User: How can a small helical binder hold a surface where positive charges and polar amides surround a few hydrophobic side chains? The target is an HTH gntR-type domain-containing protein from unclassified Candidatus Omnitrophota.

Target sequence: MINFSIKFQSGVPIYEQIIYAVKKAIVSEQLRPGDTFPSVRELSKDLRINPNTAQKVIAHLVREKLLIIKPGIGSVVSELKEATDLQRKEILDTEIEKLVVEAKRLLINKKEVIDAVKSHWNLDNEE

Starting 65-residue minibinder: GLSPKQQDKAYNLIAIIAVKYPEYLDDELMDKFFNEARDYAEEQGGKIDEAMIEKFFFEFLERNQ

The two are predicted to dock like this:
């Protein structure tokens, strides 16, 4: 049984929403390294999604090294690891640039963006 | 059909192979591979291992390229 809630919204692929919810649960320590993660069958049943979607979720999380599949046991939550150089560049250069361009286009000033980042960084641990 | 334990084993092996070779599967091919590999596991009566799924994976790639 999944011990974190997911409220699906229309217009976003279901598997992307599940992946994001799992990432949030990991960074908030609701899912800890070594915890068992539901099998494809259990995930499909618990979330009422087809097995293909559930399998895509697990494969994606393993590819991102958030889960490890242990033979005979199933999926287990991994230890968090420091970003590779490529992962750092993706976040700090590519995604931040996209954010800044859109913020400037909407006339959102730098202070507002920085304050929002600080707020989300601190509030994720309290929610 | 396969028992719940056999299904879990098959799904895990299929996922292991899919993530072992990420450069070969986009989302559409991954969906197709998952469907065909699950059918293959059923045809084998759940008697599968990593080597069998890996062989199936590369045969699947040849059929789809």
């Amino acid at each position: 049984m999944i011990n974190f809630s997911i409220k699906f919204q229309s217009g976003v692929p279901i598997y992307e929403q599940i992946i994001y919810a799992v990432k949030k649960a990991i960074v908030s320590e609701q899912l800890r390294p070594g915890d068992t993660f539901p099998s494809v069958r259990e995930l499909s049943k618990d979330l009422r999604i087809n097995p293909n979607t559930a399998q895509k979720v697990i494969a994606h999380l393993v590819r991102e090294k958030l889960l490890i599949i242990k033979p005979g046991i199933g999926s287990v939550v991994s230890e968090l690891k420091e970003a590779t150089d490529l992962q750092r560049k993706e976040i700090l250069d590519t995604e931040i640039e996209k954010l800044v361009v859109e913020a400037k286009r909407l006339l959102i000033n730098k202070k507002e963006v920085i304050d929002a980042v600080k707020s989300h960084w601190n509030l994720d641990n309290e929610e | 059909g396969l028992s719940p334990k056999q299904q879990d084993k098959a799904y895990n092996l299929i996922a292991i192979i899919a993530v072992k070779y990420p450069e070969y599967l986009d989302d559409e091919l991954m969906d197709k591979f998952f469907n065909e590999a699950r059918d293959y596991a059923e045809e084998q009566g759940g008697k599968i291992d990593e080597a069998m799924i890996e062989k199936f994976f590369f045969e699947f790639l040849e059929r789809n390229q």

Model: It has to cover nonpolar groups without stranding the polar ones beside them. The target's helices present V40, A59 and V62 among R41, K56, R63, N52 and Q55, with I69 on a nearby strand. The binder meets them with its first two helices. Every structure and every effect on binding here is computed, not measured, and reflects how a prediction rates the interface.

User: What does R38F do to the starting design?

Model: Predicted affinity stays about level. R38, in binder helix 2, hydrogen-bonds to target N52 and Q55, while phenylalanine finds no lasting partner. Those bonds appear dispensable here. The start remains the working design.

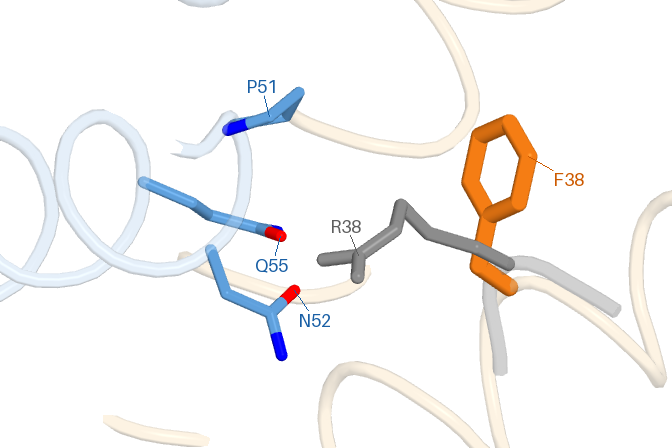
R38F beside target P51, N52 and Q55, with the old side chain gray, the new one orange and target residues blue. Throughout, dashed lines are the polar contacts of just the one model drawn; the discussion ignores those that don't recur across predictions.

User: And M30E+N35D?

Model: Predicted affinity increases. In helix 2, M30 only grazes target K56 and R63, whereas E30 forms a salt bridge with R63. D35 turns a faint contact with target N52 into a hydrogen bond. Elsewhere, binder Y11 reaches target R41 and binder D31 gains a backbone hydrogen bond with N52, while binder P22 leaves R63. Acids plausibly suit this basic surface, though neither substitution can take sole credit. Both enter the working design.

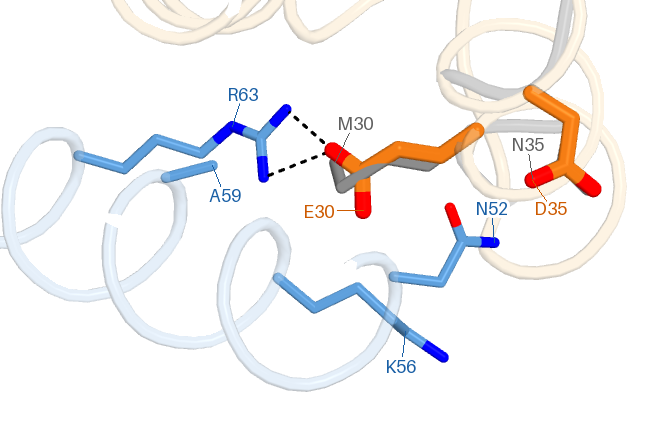
M30E+N35D with target N52, K56, A59 and R63.

User: What about D8S?

Model: Predicted affinity decreases sharply. D8, in helix 1, hydrogen-bonds to target S39 and pairs with R41. Serine is shorter and uncharged, and the mutant cannot be placed reliably, suggesting that D8 anchors this end.

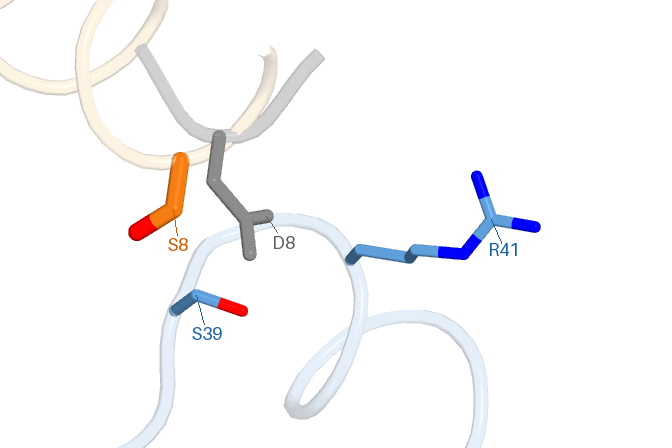
D8S with target S39 and R41.

User: How does D8N compare with the working design?

Model: It lowers predicted affinity. Asparagine keeps the hydrogen bond to target S39 but loses the R41 salt bridge. Since its shape is close to aspartate's, the missing charge is the likely cause.

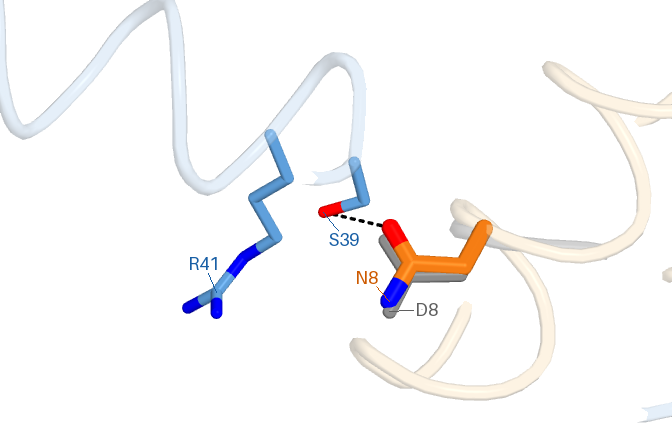
D8N next to target S39 and R41.

User: What happens with Y11F?

Model: Predicted affinity hardly moves. Y11, in helix 1, lies against target V40, R41 and Q55. Phenylalanine retains the V40 contact and a backbone hydrogen bond with Q55, so the hydroxyl seems to add little. Y11 stays.

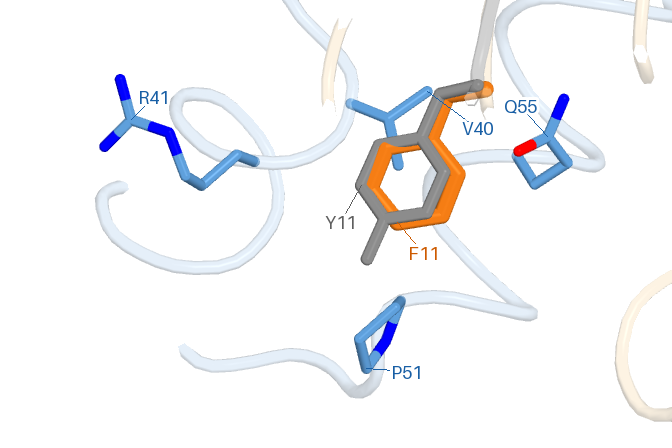
Y11F among target V40, R41, P51 and Q55.

User: And I16A+D27E?

Model: The pair decreases predicted affinity. I16, in helix 1, rests against target I69, while D27, in helix 2, only brushes target Y15. The mutant's placement is uncertain. Lost hydrophobic cover of I69 is a plausible cause, but D27E may contribute.

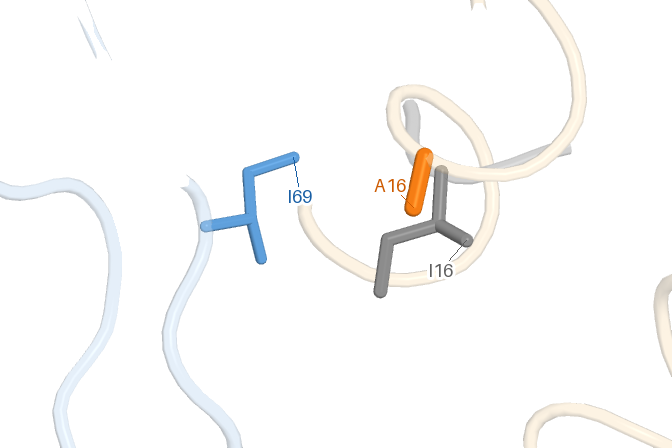
I16A beside target I69.

User: What does E30I do?

Model: Predicted affinity falls. The salt bridge to target R63 gives way to a glancing contact with K56. Binder P22 returns to R63, and binder Y11 loses R41. This suggests that an acid serves position 30 better than a hydrophobic group.

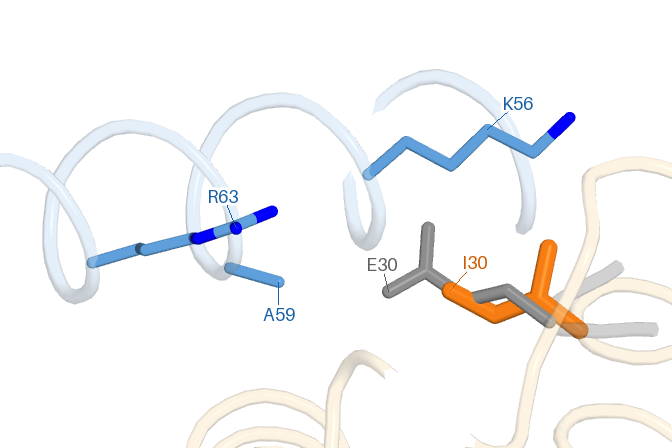
E30I with target K56, A59 and R63.

User: How does A18G fare?

Model: A decrease in affinity is predicted. A18, in helix 1, has a backbone hydrogen bond with target R63, which fades to a marginal contact. Glycine's flexibility may loosen the helix that positions it.

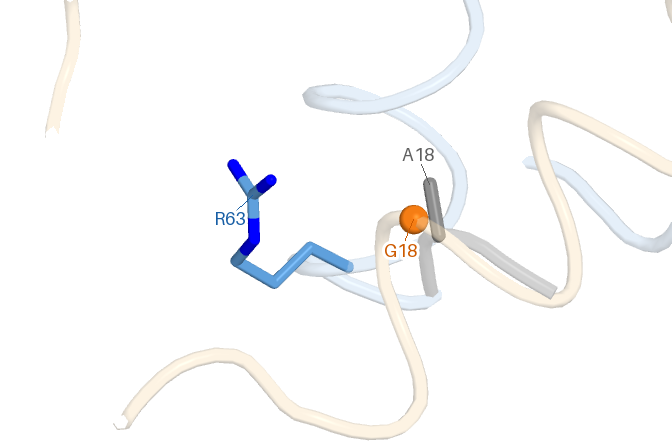
A18G near target R63.

User: What about I16T+E30Y?

Model: Predicted affinity drops steeply. Threonine puts a smaller, polar group where I16 meets target I69, and tyrosine removes the charge that pairs with R63. No dependable binding arrangement emerges, and the blame cannot be divided.

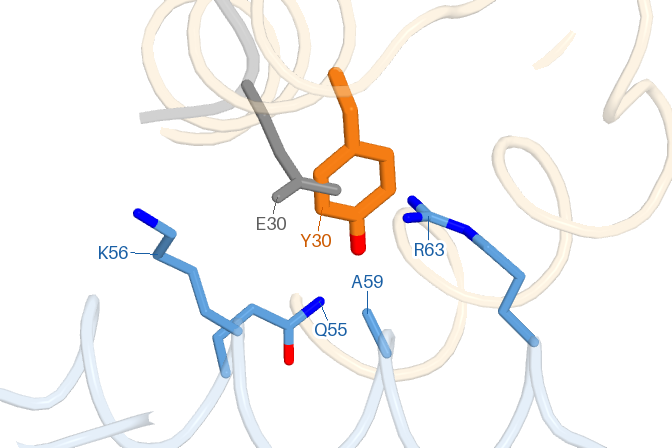
E30Y with target Q55, K56, A59 and R63.

User: And Y11I?

Model: There is a large decrease in predicted affinity. Isoleucine replaces the ring lying against target V40, R41 and Q55, and the complex becomes too uncertain to read contacts from. Its branching next to the backbone may fit poorly here.

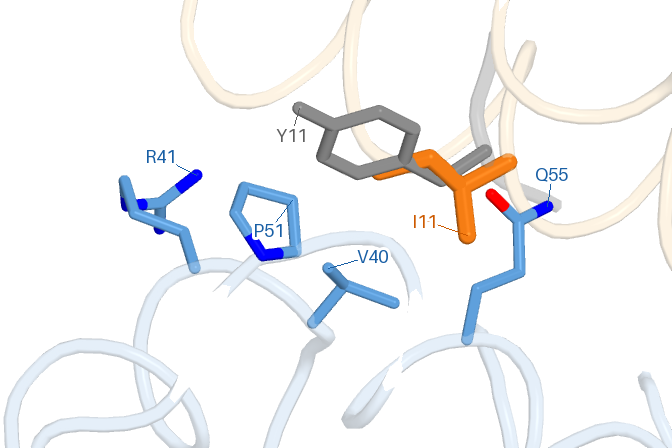
Y11I with target V40, R41, P51 and Q55.

User: What comes of A15G+D31E?

Model: Predicted affinity is essentially unchanged. In helix 1, glycine, like alanine, only skims target Q55 and I69. In helix 2, the longer E31 loses D31's salt bridge to K56 and backbone hydrogen bond with N52. Binder I16 gains target P71, while binder Y11 loses R41. These shifts may offset one another, and neither substitution is kept.

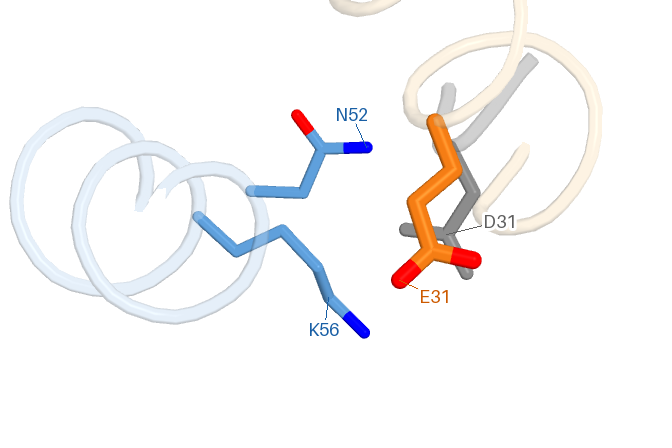
D31E beside target N52 and K56.

User: What about L25F?

Model: It leaves predicted affinity about the same. Binder L25 sits in a loop without a persistent partner, and phenylalanine just reaches target R63, while binder Y11 loses R41. The position seems peripheral, and L25 stays.

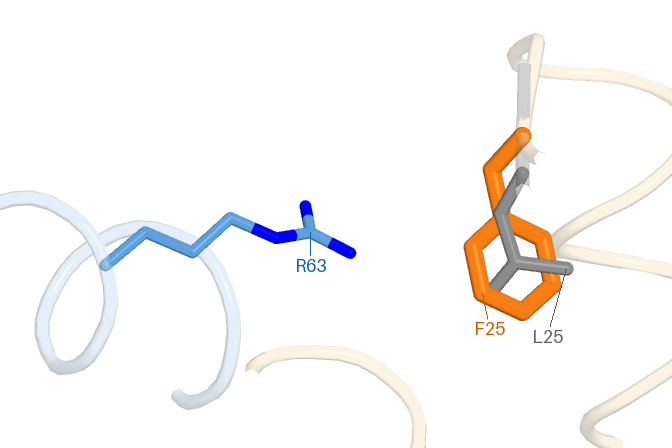
L25F near target R63.

User: And N12Y+D27S?

Model: Predicted affinity decreases. In helix 1, tyrosine extends N12's contact with target I69 to S39 and G74. Serine trades D27's faint contact with target Y15 for an equally faint one with K56. The contacts do not explain the decline, and either substitution could be responsible.

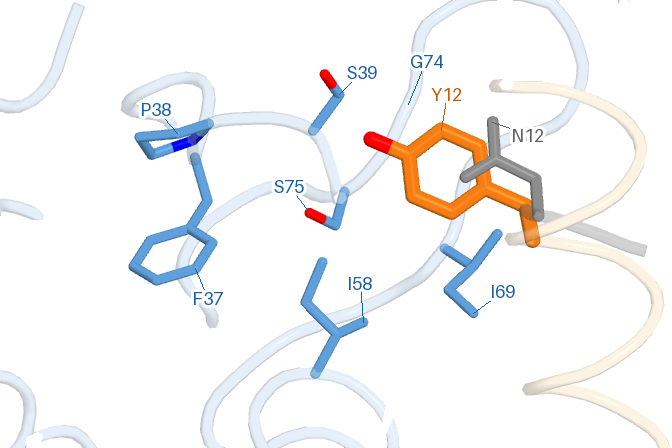
N12Y among target F37, P38, S39, I58, I69, G74 and S75.

User: What does F34R do?

Model: It greatly decreases predicted affinity. F34, in helix 2, lies across target Q55 and K56, and with arginine the binder has no trustworthy placement. Removing the flat ring and bringing a positive charge beside K56 probably both hurt.

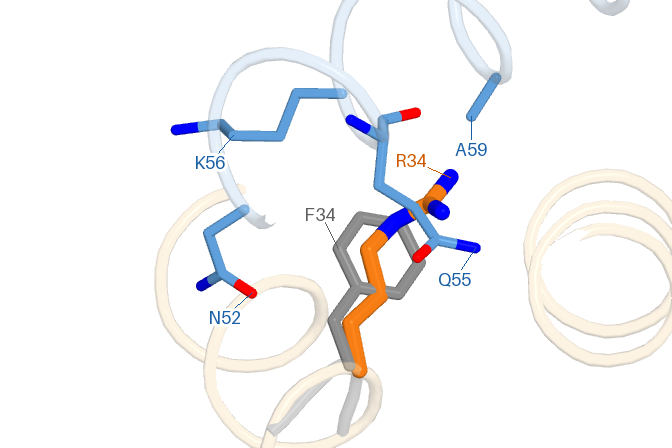
F34R laid onto the working design's pose, with target N52, Q55, K56 and A59.

User: How about Y11D?

Model: Predicted affinity rises. Aspartate keeps the contact with target V40 and the backbone hydrogen bond with Q55, but gives up the ring's packing against R41 and Q55. No new contact explains the gain. Negative charge near R41 may help, although no salt bridge appears. Y11D joins the working design.

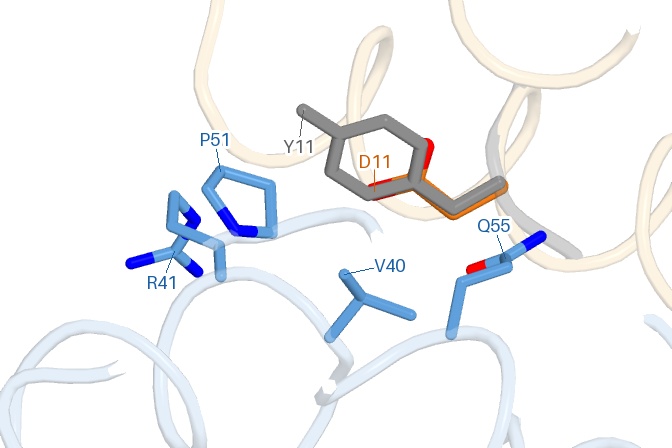
Y11D among target V40, R41, P51 and Q55.

User: And A15T?

Model: An increase in affinity is predicted. Where alanine hardly reaches the target, threonine hydrogen-bonds to Q55 and nestles against A59 and I69. Binder R38 also regains a hydrogen bond to Q55. A hydroxyl paired with a methyl seems to match this boundary between polar and nonpolar surface. A15T is carried forward.

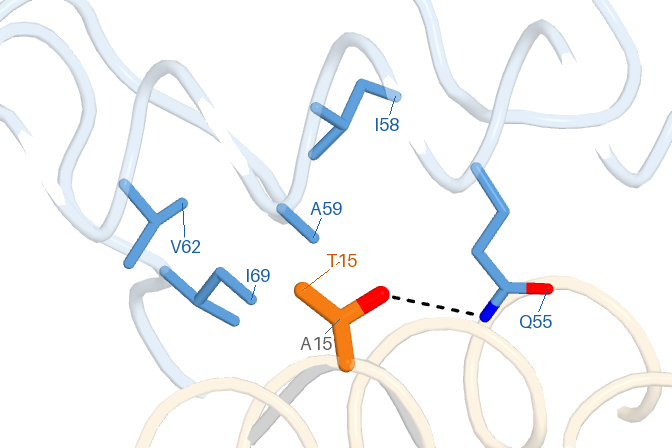
A15T with target Q55, I58, A59, V62 and I69.

User: What happens with D8K?

Model: Predicted affinity goes down. Lysine touches target S39 and hydrogen-bonds to the backbone of I73, but the R41 salt bridge is gone. Binder P4 also loses R41, and binder D31 its backbone bond with N52. The new contacts apparently cannot replace the charge pair.

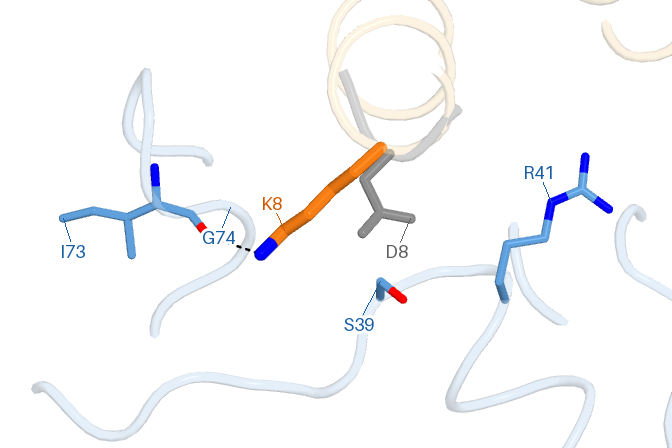
D8K with target S39, R41, I73 and G74.

User: And D8N+D11S?

Model: Together they decrease predicted affinity. N8 hydrogen-bonds to target S39 instead of pairing with R41, while S11 preserves aspartate's contacts with V40 and Q55. D8N is already unfavorable alone in an earlier design, so serine's share is unclear.

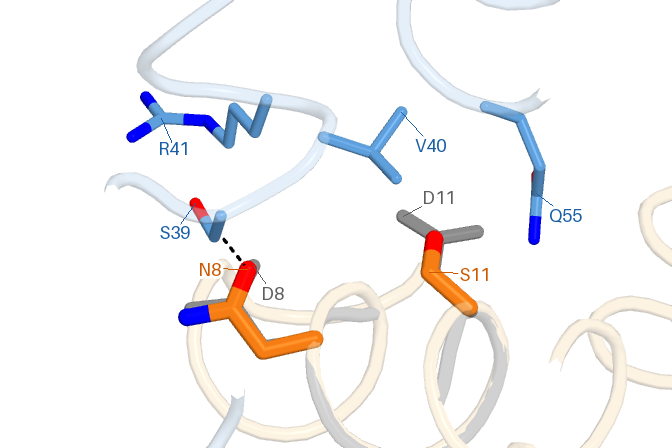
D8N+D11S with target S39, V40, R41 and Q55.

User: What about I14V?

Model: Predicted affinity holds steady. Both side chains, in helix 1, only skirt target Q55, so the trimmed carbon probably has little to do at the interface. I14 stays.

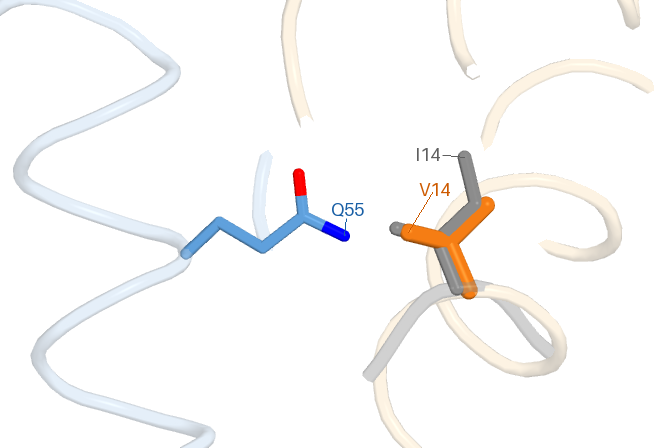
I14V near target Q55.

User: Which design comes out best overall?

Model: The one carrying Y11D+A15T+M30E+N35D. Its predicted affinity is far above the start's, and its interface is modelled with confidence.

Final sequence: GLSPKQQDKADNLITIIAVKYPEYLDDELEDKFFDEARDYAEEQGGKIDEAMIEKFFFEFLERNQ

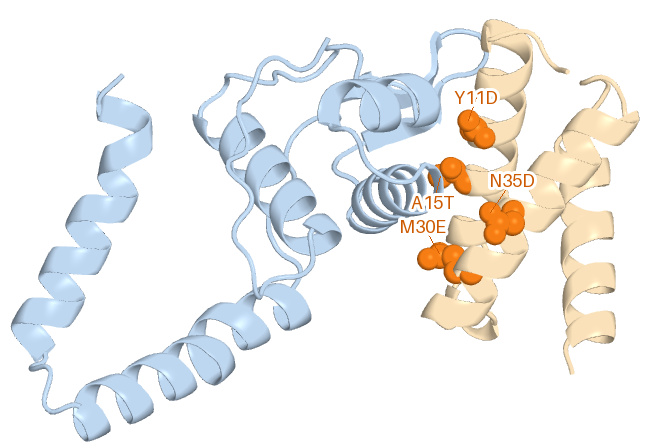
The final complex, with the target pale blue, the binder pale orange and side chains that differ from the start as orange spheres.

User: So what does this target want from a binder?

Model: The predictions favor acids facing its positive charges, around a compact, largely nonpolar center. Binder D8 pairs with target R41, E30 with R63 and D31 with K56. The evidence is strongest for D8 and good for E30, while D31's bridge can be lost alongside A15G with little predicted change. Binder D35 hydrogen-bonds to target N52, but is never tested alone.

In the center, the predictions favor binder F34 against target N52, Q55 and K56, and a threonine at binder position 15 linking target Q55 to A59 and I69. Binder I16 covers I69, though it is changed only in pairs, and the untested V19 meets target A59, V62 and R63. At binder position 11, aspartate is preferred over tyrosine, and phenylalanine matches tyrosine. Binder positions 14, 25 and 38 tolerate the substitutions tried.

The predictions argue against removing the acid at binder position 8 or 30, and against isoleucine at 11, glycine at 18 and arginine at 34. Shrinking I16 is also suspect.